What makes a nanobody better against a PepSY-like domain from Arsenicibacter rosenii?

The target is a beta-lactamase-inhibitor-like, PepSY-like domain-containing protein from the bacterium Arsenicibacter rosenii, and the chain used here may be one domain of it. The binder is a nanobody, a single antibody domain that contacts its target mainly through three loops, CDR1, CDR2 and CDR3.

Target sequence: MPQFLEQFIEEDEVNNSEVERLNQANTAMLPASIEHLPKETIKFISQKNILADDIYTADEELTIVFYNHGKKHIVDFYPNGEIAFVIKDGNNFKTWDLNEETFYDTLINNVE

The site is a face of beta strands plus the loops beside them. It mixes three kinds of surface: acidic residues (D54, E60, E61, D76, E82, D97), lysines (K72, K88, K94), and a greasy or aromatic part that includes Y56, I74, Y78, V86, F93 and W96.

Starting nanobody: EVQLVESGGGLVQPGGSLRLSCAASGFTVRTHFMSWVRQAPGKGLEWVSYIFGARGETNYADSVKGRFTISRDNSKNTLYLQMNSLRAEDTASYYCARFTSSPDGFNVWGQGTLVTVSS

Predicted starting complex, target first:
Amino acid sequence: MPQFLEQFIEEDEVNNSEVERLNQANTAMLPASIEHLPKETIKFISQKNILADDIYTADEELTIVFYNHGKKHIVDFYPNGEIAFVIKDGNNFKTWDLNEETFYDTLINNVE
Amino acid sequence: EVQLVESGGGLVQPGGSLRLSCAASGFTVRTHFMSWVRQAPGKGLEWVSYIFGARGETNYADSVKGRFTISRDNSKNTLYLQMNSLRAEDTASYYCARFTSSPDGFNVWGQGTLVTVSS
């Protein structure tokens, strides 16, 4: 039986699938101060009925990409504990340098 | 101390090429959204290009697309702008910048480097 079918539970399957994508991509060693925030990001956007467009690791960084209202949103988690958040709308962009203390408020206030 | 220092500007003929450099100190270029911005004499600021993210995603203003290339060398903590097929309207002071909307952050600009495209 394919691994995909074993994970097929309606609402929980979608959340489990996104969590599994995060786990497979999460090979970077994020510090304890922020290691929980990628999963919190998936939870946050799921509550808005948004699915991640891409979840990946490159050069030990973990990245979550999602679209909302036609705008590309990017959250990068770095091994040094820095977090970058970017919203792109064509050639217009806003960027934030985040940490554990500013992460939630910034996403709440800026993801419509 | 966070600093950006641009270099590589100068006088060049139309159709020529220049490569600008931006040496960063006090922070890591790889972990930040980095941009080139220019200001023509007597004009406002114009965003030129950015590079961001683990994959080095890039984008360009329509006015320079196909002629300019942004890149970075993370081992040297340096941002570059390769400018080809230069035109008179590319004459400007070029700044590298680290933009942020973070409440606790601040935008960082270099002093700029002047590019003059003239016969």

Both chains are numbered sequentially from their first residue, so the nanobody numbers are not Kabat or IMGT positions.

In the starting model, binder F33, W47 and Y50 gather around target F93, while F52 covers I74, D76, A84 and V86. Around them sit charge pairs: binder R30 with E61, R55 with D54, and E57 with K72 and K88. CDR3 runs along T95, W96 and D97. Nobody has measured any of this: the structures are models, and every "better" or "worse" below is a computed prediction.

Each mutant carries one mutation and is compared with the template, meaning the best design so far.

1. T100N, in CDR3, ranks better than the starting design and becomes the template. T100 hydrogen-bonds to the backbone of target D97. N100 keeps that bond, adds another hydrogen bond to D97 and rests against it. Nearby, binder R98 now forms a salt bridge with D97 and the backbone of A54 bonds to E61, while S102 gives up its bond to D97. Asparagine's amide probably suits this polar, acidic spot better than threonine's hydroxyl.

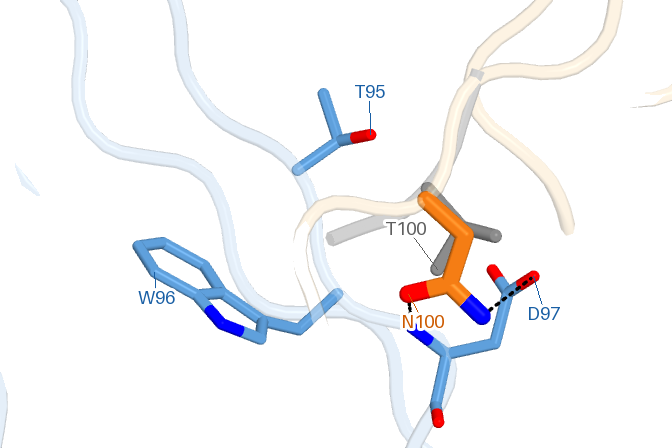
T100N in close-up, with the old side chain gray, the new one orange, and target residues T95, W96 and D97 blue. These views use one predicted model apiece and draw its polar contacts as dashes; the discussion ignores those that don't recur across predictions.

2. H32N, in CDR1, scores far below the template, which stays as it is. H32 only grazes target E82 and D97, and the model cannot place N32 with any confidence. Asparagine is smaller and has no aromatic ring, which may leave it less able to settle here. Still, such slight contacts don't really account for so large a drop.

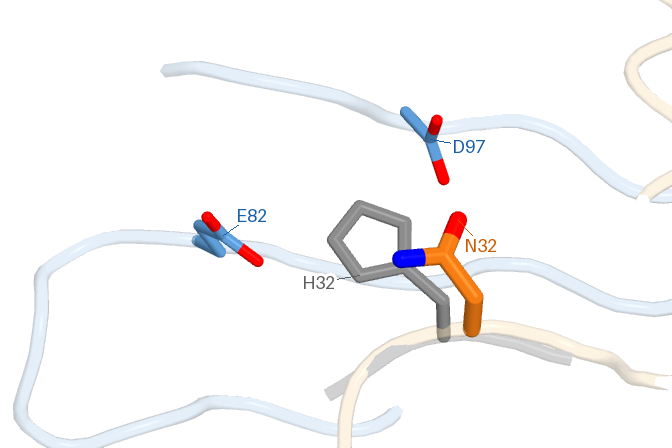
H32N beside target residues E82 and D97.

3. R98S, in CDR3, also ranks far worse, so the template is unchanged. R98 holds a salt bridge with target D97. Serine is short and uncharged, so it cannot replace that pairing, and S98 has no reliable position in the model. Losing the positive charge next to an acidic residue is the likely reason for the fall.

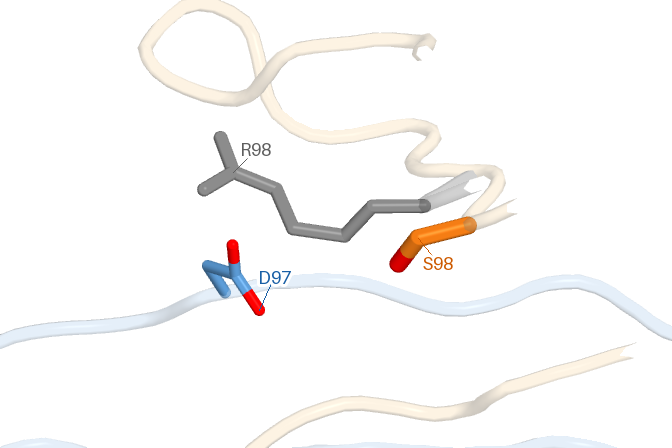
R98S beside target residue D97.

4. R98N, at the same position, makes the modelled interface deteriorate, though less drastically than serine does. The template stays. N98 is polar but neutral: the salt bridge to target D97 is gone and only a faint touch remains. That fits the same inference, that a neutral side chain is a poor substitute for a positive one here.

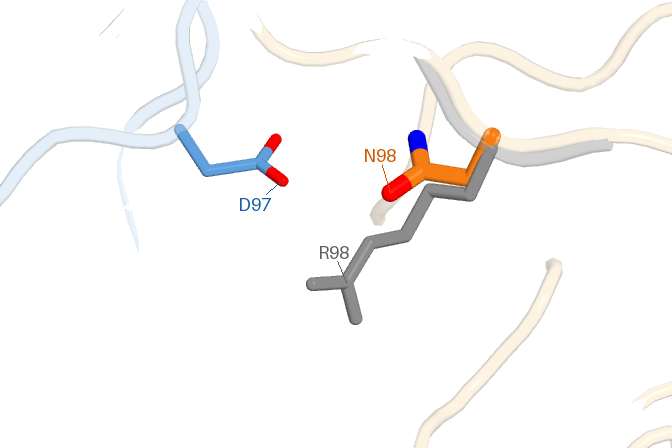
R98N beside target residue D97.

5. R55G, in CDR2, ranks worse and is not carried forward. R55 forms a salt bridge with target D54 and lies against Y56. Glycine has no side chain, so both contacts vanish, and some extra packing of binder Y50 on K88 does not make up for them. The simplest reading is that this edge of the site needs a side chain long enough to reach it.

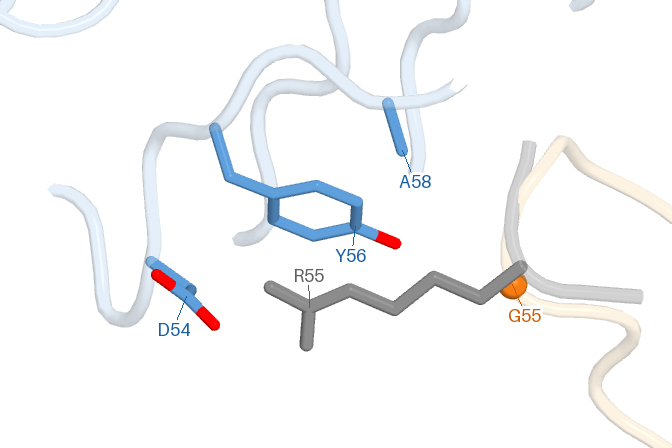
R55G beside target residues D54, Y56 and A58.

6. T31H, in CDR1, scores above the template and replaces it, so the template now carries T100N/T31H. Both T31 and H31 rest against target Y78 and hydrogen-bond to E82. The other changes are mixed: binder H32 gains a hydrogen bond to D97 and N59 one to N91, while A54 loses its packing on A58 and F99 its backbone bond to T95. Histidine may suit the spot because it offers a larger, aromatic surface to Y78 while staying polar enough for E82.

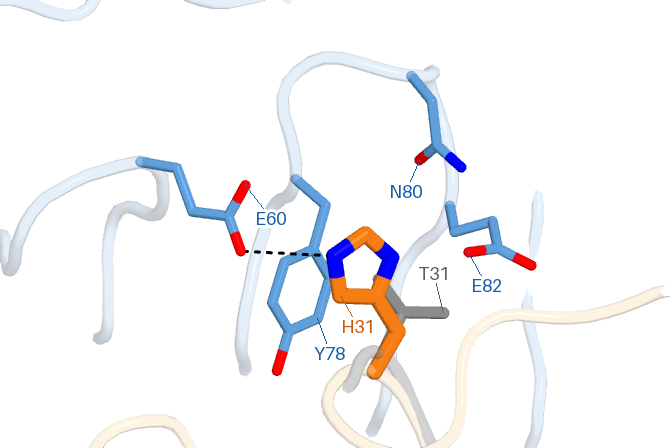
T31H beside target residues E60, Y78, N80 and E82.

7. H31W, at that same position, ranks worse, and H31 stays in the template. W31 spreads over target Y78, P79 and N80 and hydrogen-bonds to E60, but it no longer bonds to E82. N59 also loses its bond to N91, and S101 its packing on K94. More aromatic surface does not pay by itself here, perhaps because tryptophan is too bulky to keep the polar contact with E82.

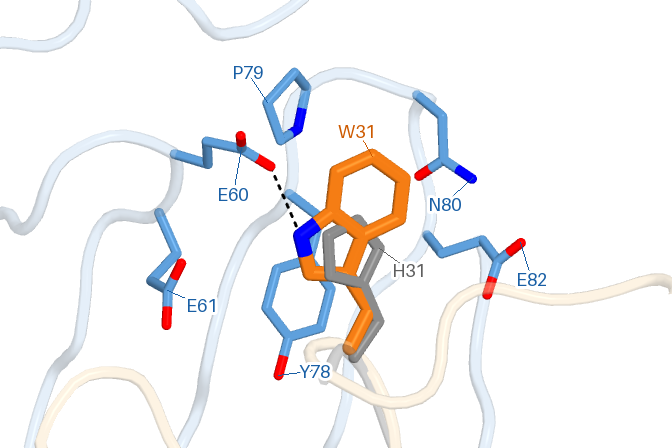
H31W beside target residues E60, E61, Y78, P79, N80 and E82.

8. R98K, back in CDR3, comes out level with the template, which is kept. K98 forms the same salt bridge with target D97 that R98 does. Set beside the serine and asparagine mutants, this suggests that position 98 mainly needs a long, positively charged side chain, and that either basic residue will serve.

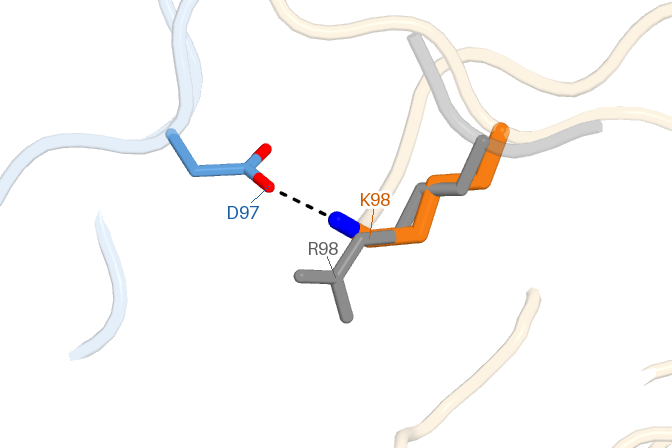
R98K beside target residue D97.

9. F33Y, in CDR1, ranks worse than the template and is dropped. F33 sits against target V86, F93 and T95, and Y33 touches exactly the same residues, so the contacts don't show what goes wrong. The one chemical difference is a hydroxyl group, which may be unwelcome in a largely greasy pocket.

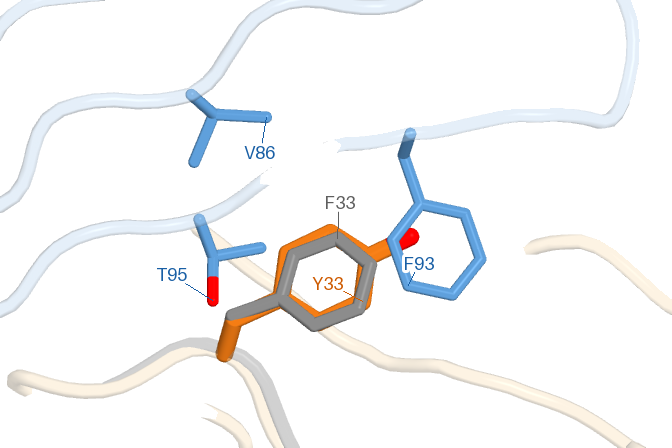
F33Y beside target residues V86, F93 and T95.

10. S101I, in CDR3, scores below the template, which stays put. S101 lies against target K94 and W96 and hydrogen-bonds to T95 through both its backbone and its side chain. I101 keeps the packing and the backbone bond but has no hydroxyl for the other one. It loses a polar contact and gains no new neighbour, which is probably why it falls behind.

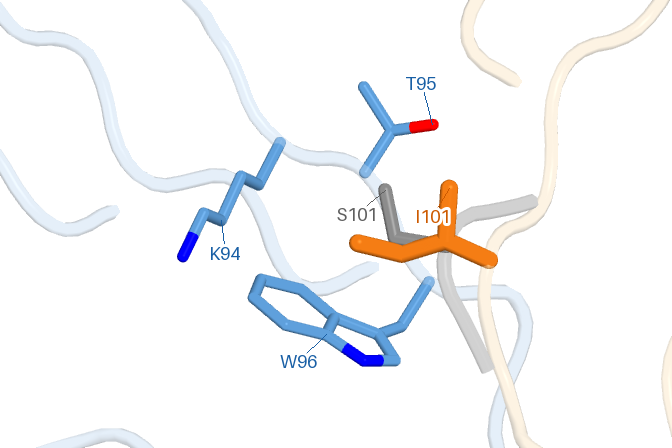
S101I beside target residues K94, T95 and W96.

11. F33L, again at position 33, improves the modelled interface and enters the template, now T100N/T31H/F33L. L33 rests against the same target residues as F33: V86, F93 and T95. The contact pattern therefore doesn't explain the gain. Leucine is fully apolar and smaller than phenylalanine, so it may simply fit this pocket more comfortably.

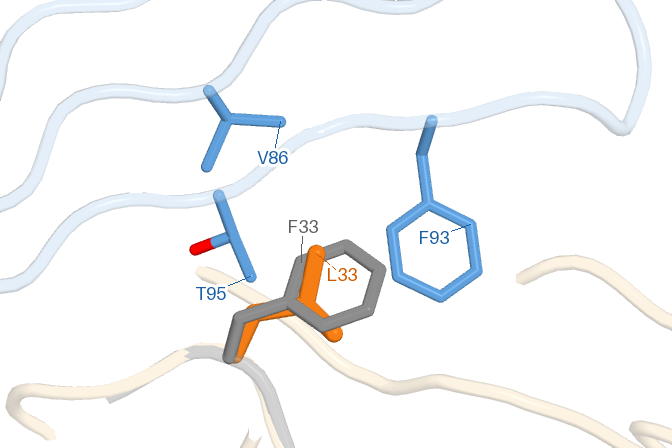
F33L beside target residues V86, F93 and T95.

12. G53V, in CDR2, makes the predicted interface deteriorate, and G53 remains. This glycine only brushes target E61, D76 and Y78, and V53 gains no firmer hold. Meanwhile its neighbours suffer: R30 loses its backbone bond to Y78, and A54 loses its packing on E61. The added bulk probably disturbs the loop contacts around it.

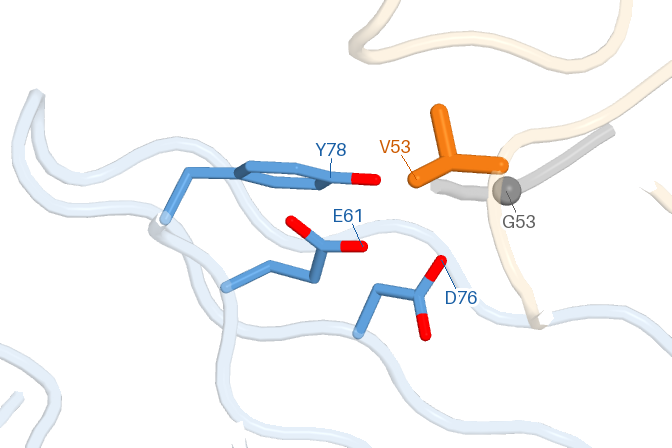
G53V beside target residues E61, D76 and Y78.

13. N100T, which restores the original CDR3 residue, ranks worse than the template. By this stage N100 makes only light contact with target T95, W96 and D97, and T100 does the same. S102 regains a hydrogen bond to the backbone of D97, while S101 loses its packing on K94. These small exchanges don't clearly explain the result, but it agrees with the first comparison: asparagine is again predicted to be the better residue.

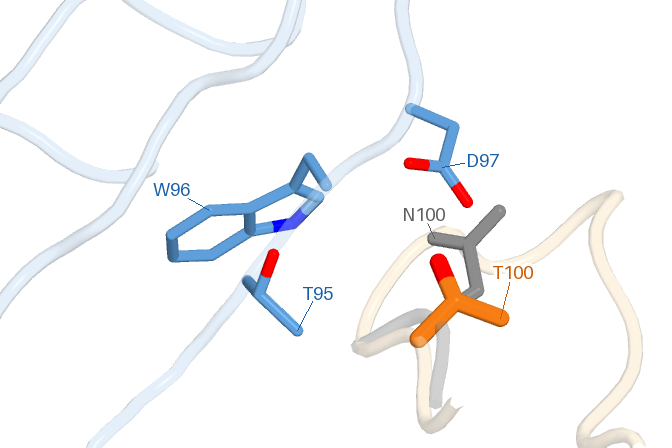
N100T beside target residues T95, W96 and D97.

14. R30L, in CDR1, ranks about the same as the template, which is retained. In the current template R30 forms a salt bridge with target E60, and its backbone bonds to Y78. L30 keeps only the backbone bond, and H32 loses its packing on D97. Since removing the charge costs so little, this salt bridge probably adds little to the predicted binding.

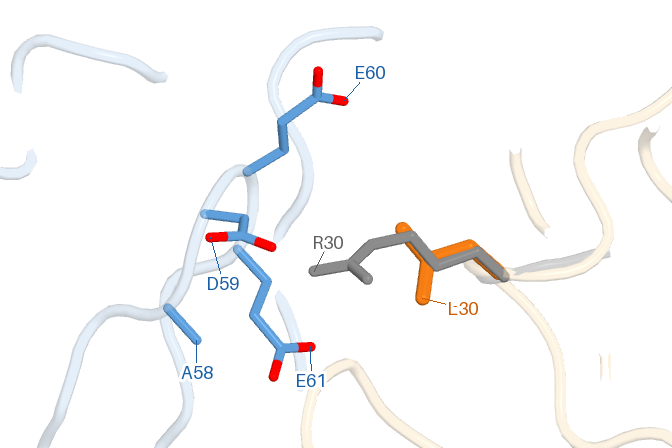
R30L beside target residues A58, D59, E60 and E61.

15. S101W, in CDR3, neither gains nor loses noticeably, so S101 stays. Like isoleucine, W101 loses the side-chain hydrogen bond to the backbone of target T95. Unlike isoleucine, it extends its packing to F93 and T95 as well as K94 and W96. That broader aromatic surface may offset the lost bond, leaving the two designs roughly level.

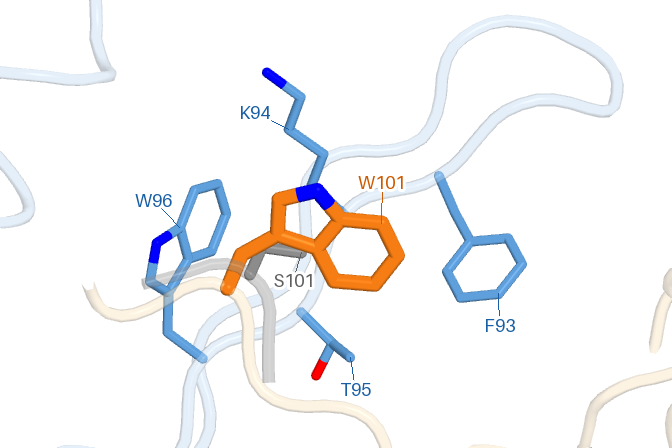
S101W beside target residues F93, K94, T95 and W96.

16. R55K, in CDR2, is another near tie, and the template keeps R55. K55 loses the salt bridge with target D54 but still lies against Y56. Glycine at this position lost both contacts and ranked worse. Taken together, these mutants hint that a long side chain covering Y56 matters more than the salt bridge itself.

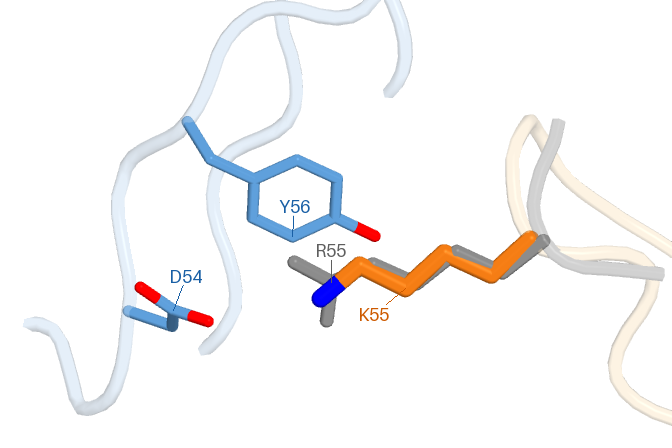
R55K beside target residues D54 and Y56.

17. F52V, also in CDR2, ranks worse, and F52 is kept. The phenylalanine spans target I74, D76, A84 and V86, whereas V52 reaches only V86. Binder L33 also loses its packing on V86 and W47 its packing on F93, while A54 picks up contacts with D76 and Y78. Valine is probably too small to cover this apolar patch.

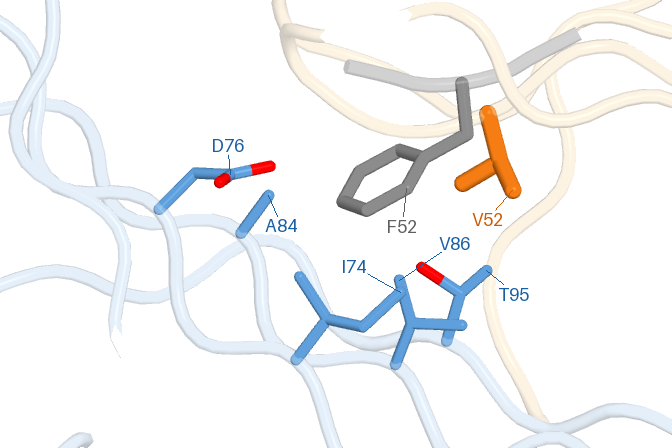
F52V beside target residues I74, D76, A84, V86 and T95.

18. F99Y, in CDR3, scores far below the template, which is unchanged. F99 rests against target F93, while Y99 shifts to T95. R55 also loses its salt bridge with D54, though the lysine mutant lost that same bridge at little cost. The likelier problem is the added hydroxyl, which makes the side chain less suited to lying against F93.

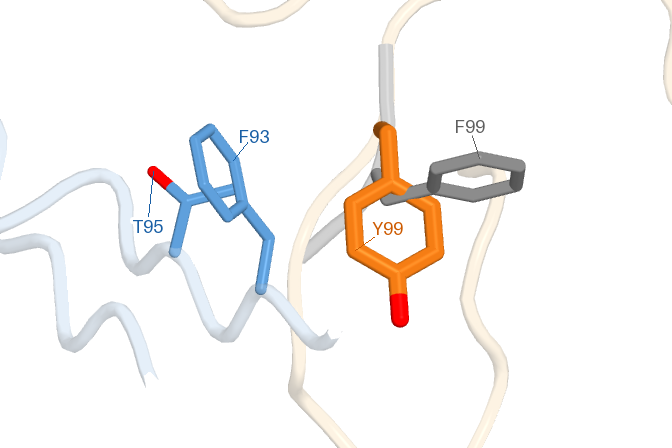
F99Y beside target residues F93 and T95.

The best design overall is therefore T100N/T31H/F33L, and it is predicted to rank far better than the starting nanobody.

Final nanobody: EVQLVESGGGLVQPGGSLRLSCAASGFTVRHHLMSWVRQAPGKGLEWVSYIFGARGETNYADSVKGRFTISRDNSKNTLYLQMNSLRAEDTASYYCARFNSSPDGFNVWGQGTLVTVSS

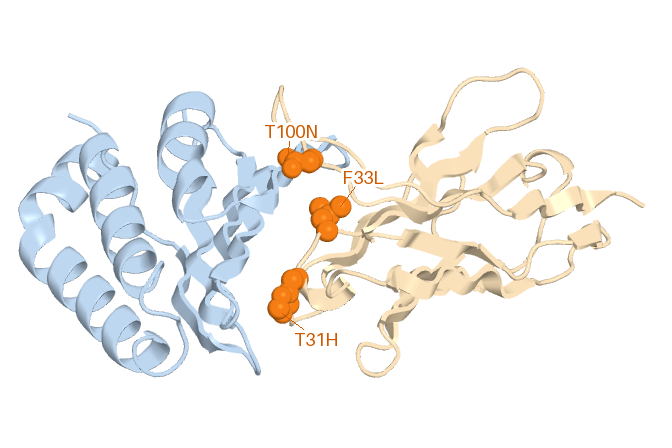
The whole final complex, with the target pale blue, the binder pale orange, and the side chains that differ from the start shown as orange spheres.

So what does this target want from a binder, as far as the predictions go? They favor a greasy centre with a charged and polar rim. In the centre, position 33 does best with leucine, tolerates phenylalanine less well, and suffers when a hydroxyl is added. Position 52 wants a side chain as broad as phenylalanine, and position 99 wants phenylalanine rather than tyrosine, beside target F93.

Around the rim, position 98 needs a long basic side chain facing D97, either arginine or lysine. Position 55 needs length to cover Y56, and its charge looks less important. Position 31 favors histidine, which combines an aromatic ring with polarity next to Y78 and E82; tryptophan is too much. Position 100 favors asparagine over threonine in both comparisons, though the contacts explain this only in part. H32 is best left alone, at least as far as asparagine is concerned, and G53 is better without valine's bulk. Position 101 accepts serine or tryptophan but not isoleucine, and position 30 can apparently do without its charge.

W47, Y50, E57 and N59 also make contacts in the final model, including salt bridges from E57 to K72 and K88, but no mutation tests them, so their importance remains open. What the predictions advise against is shortening the side chains that reach the rim at 55 and 98, shrinking the one at 52, and putting hydroxyl groups into the greasy centre.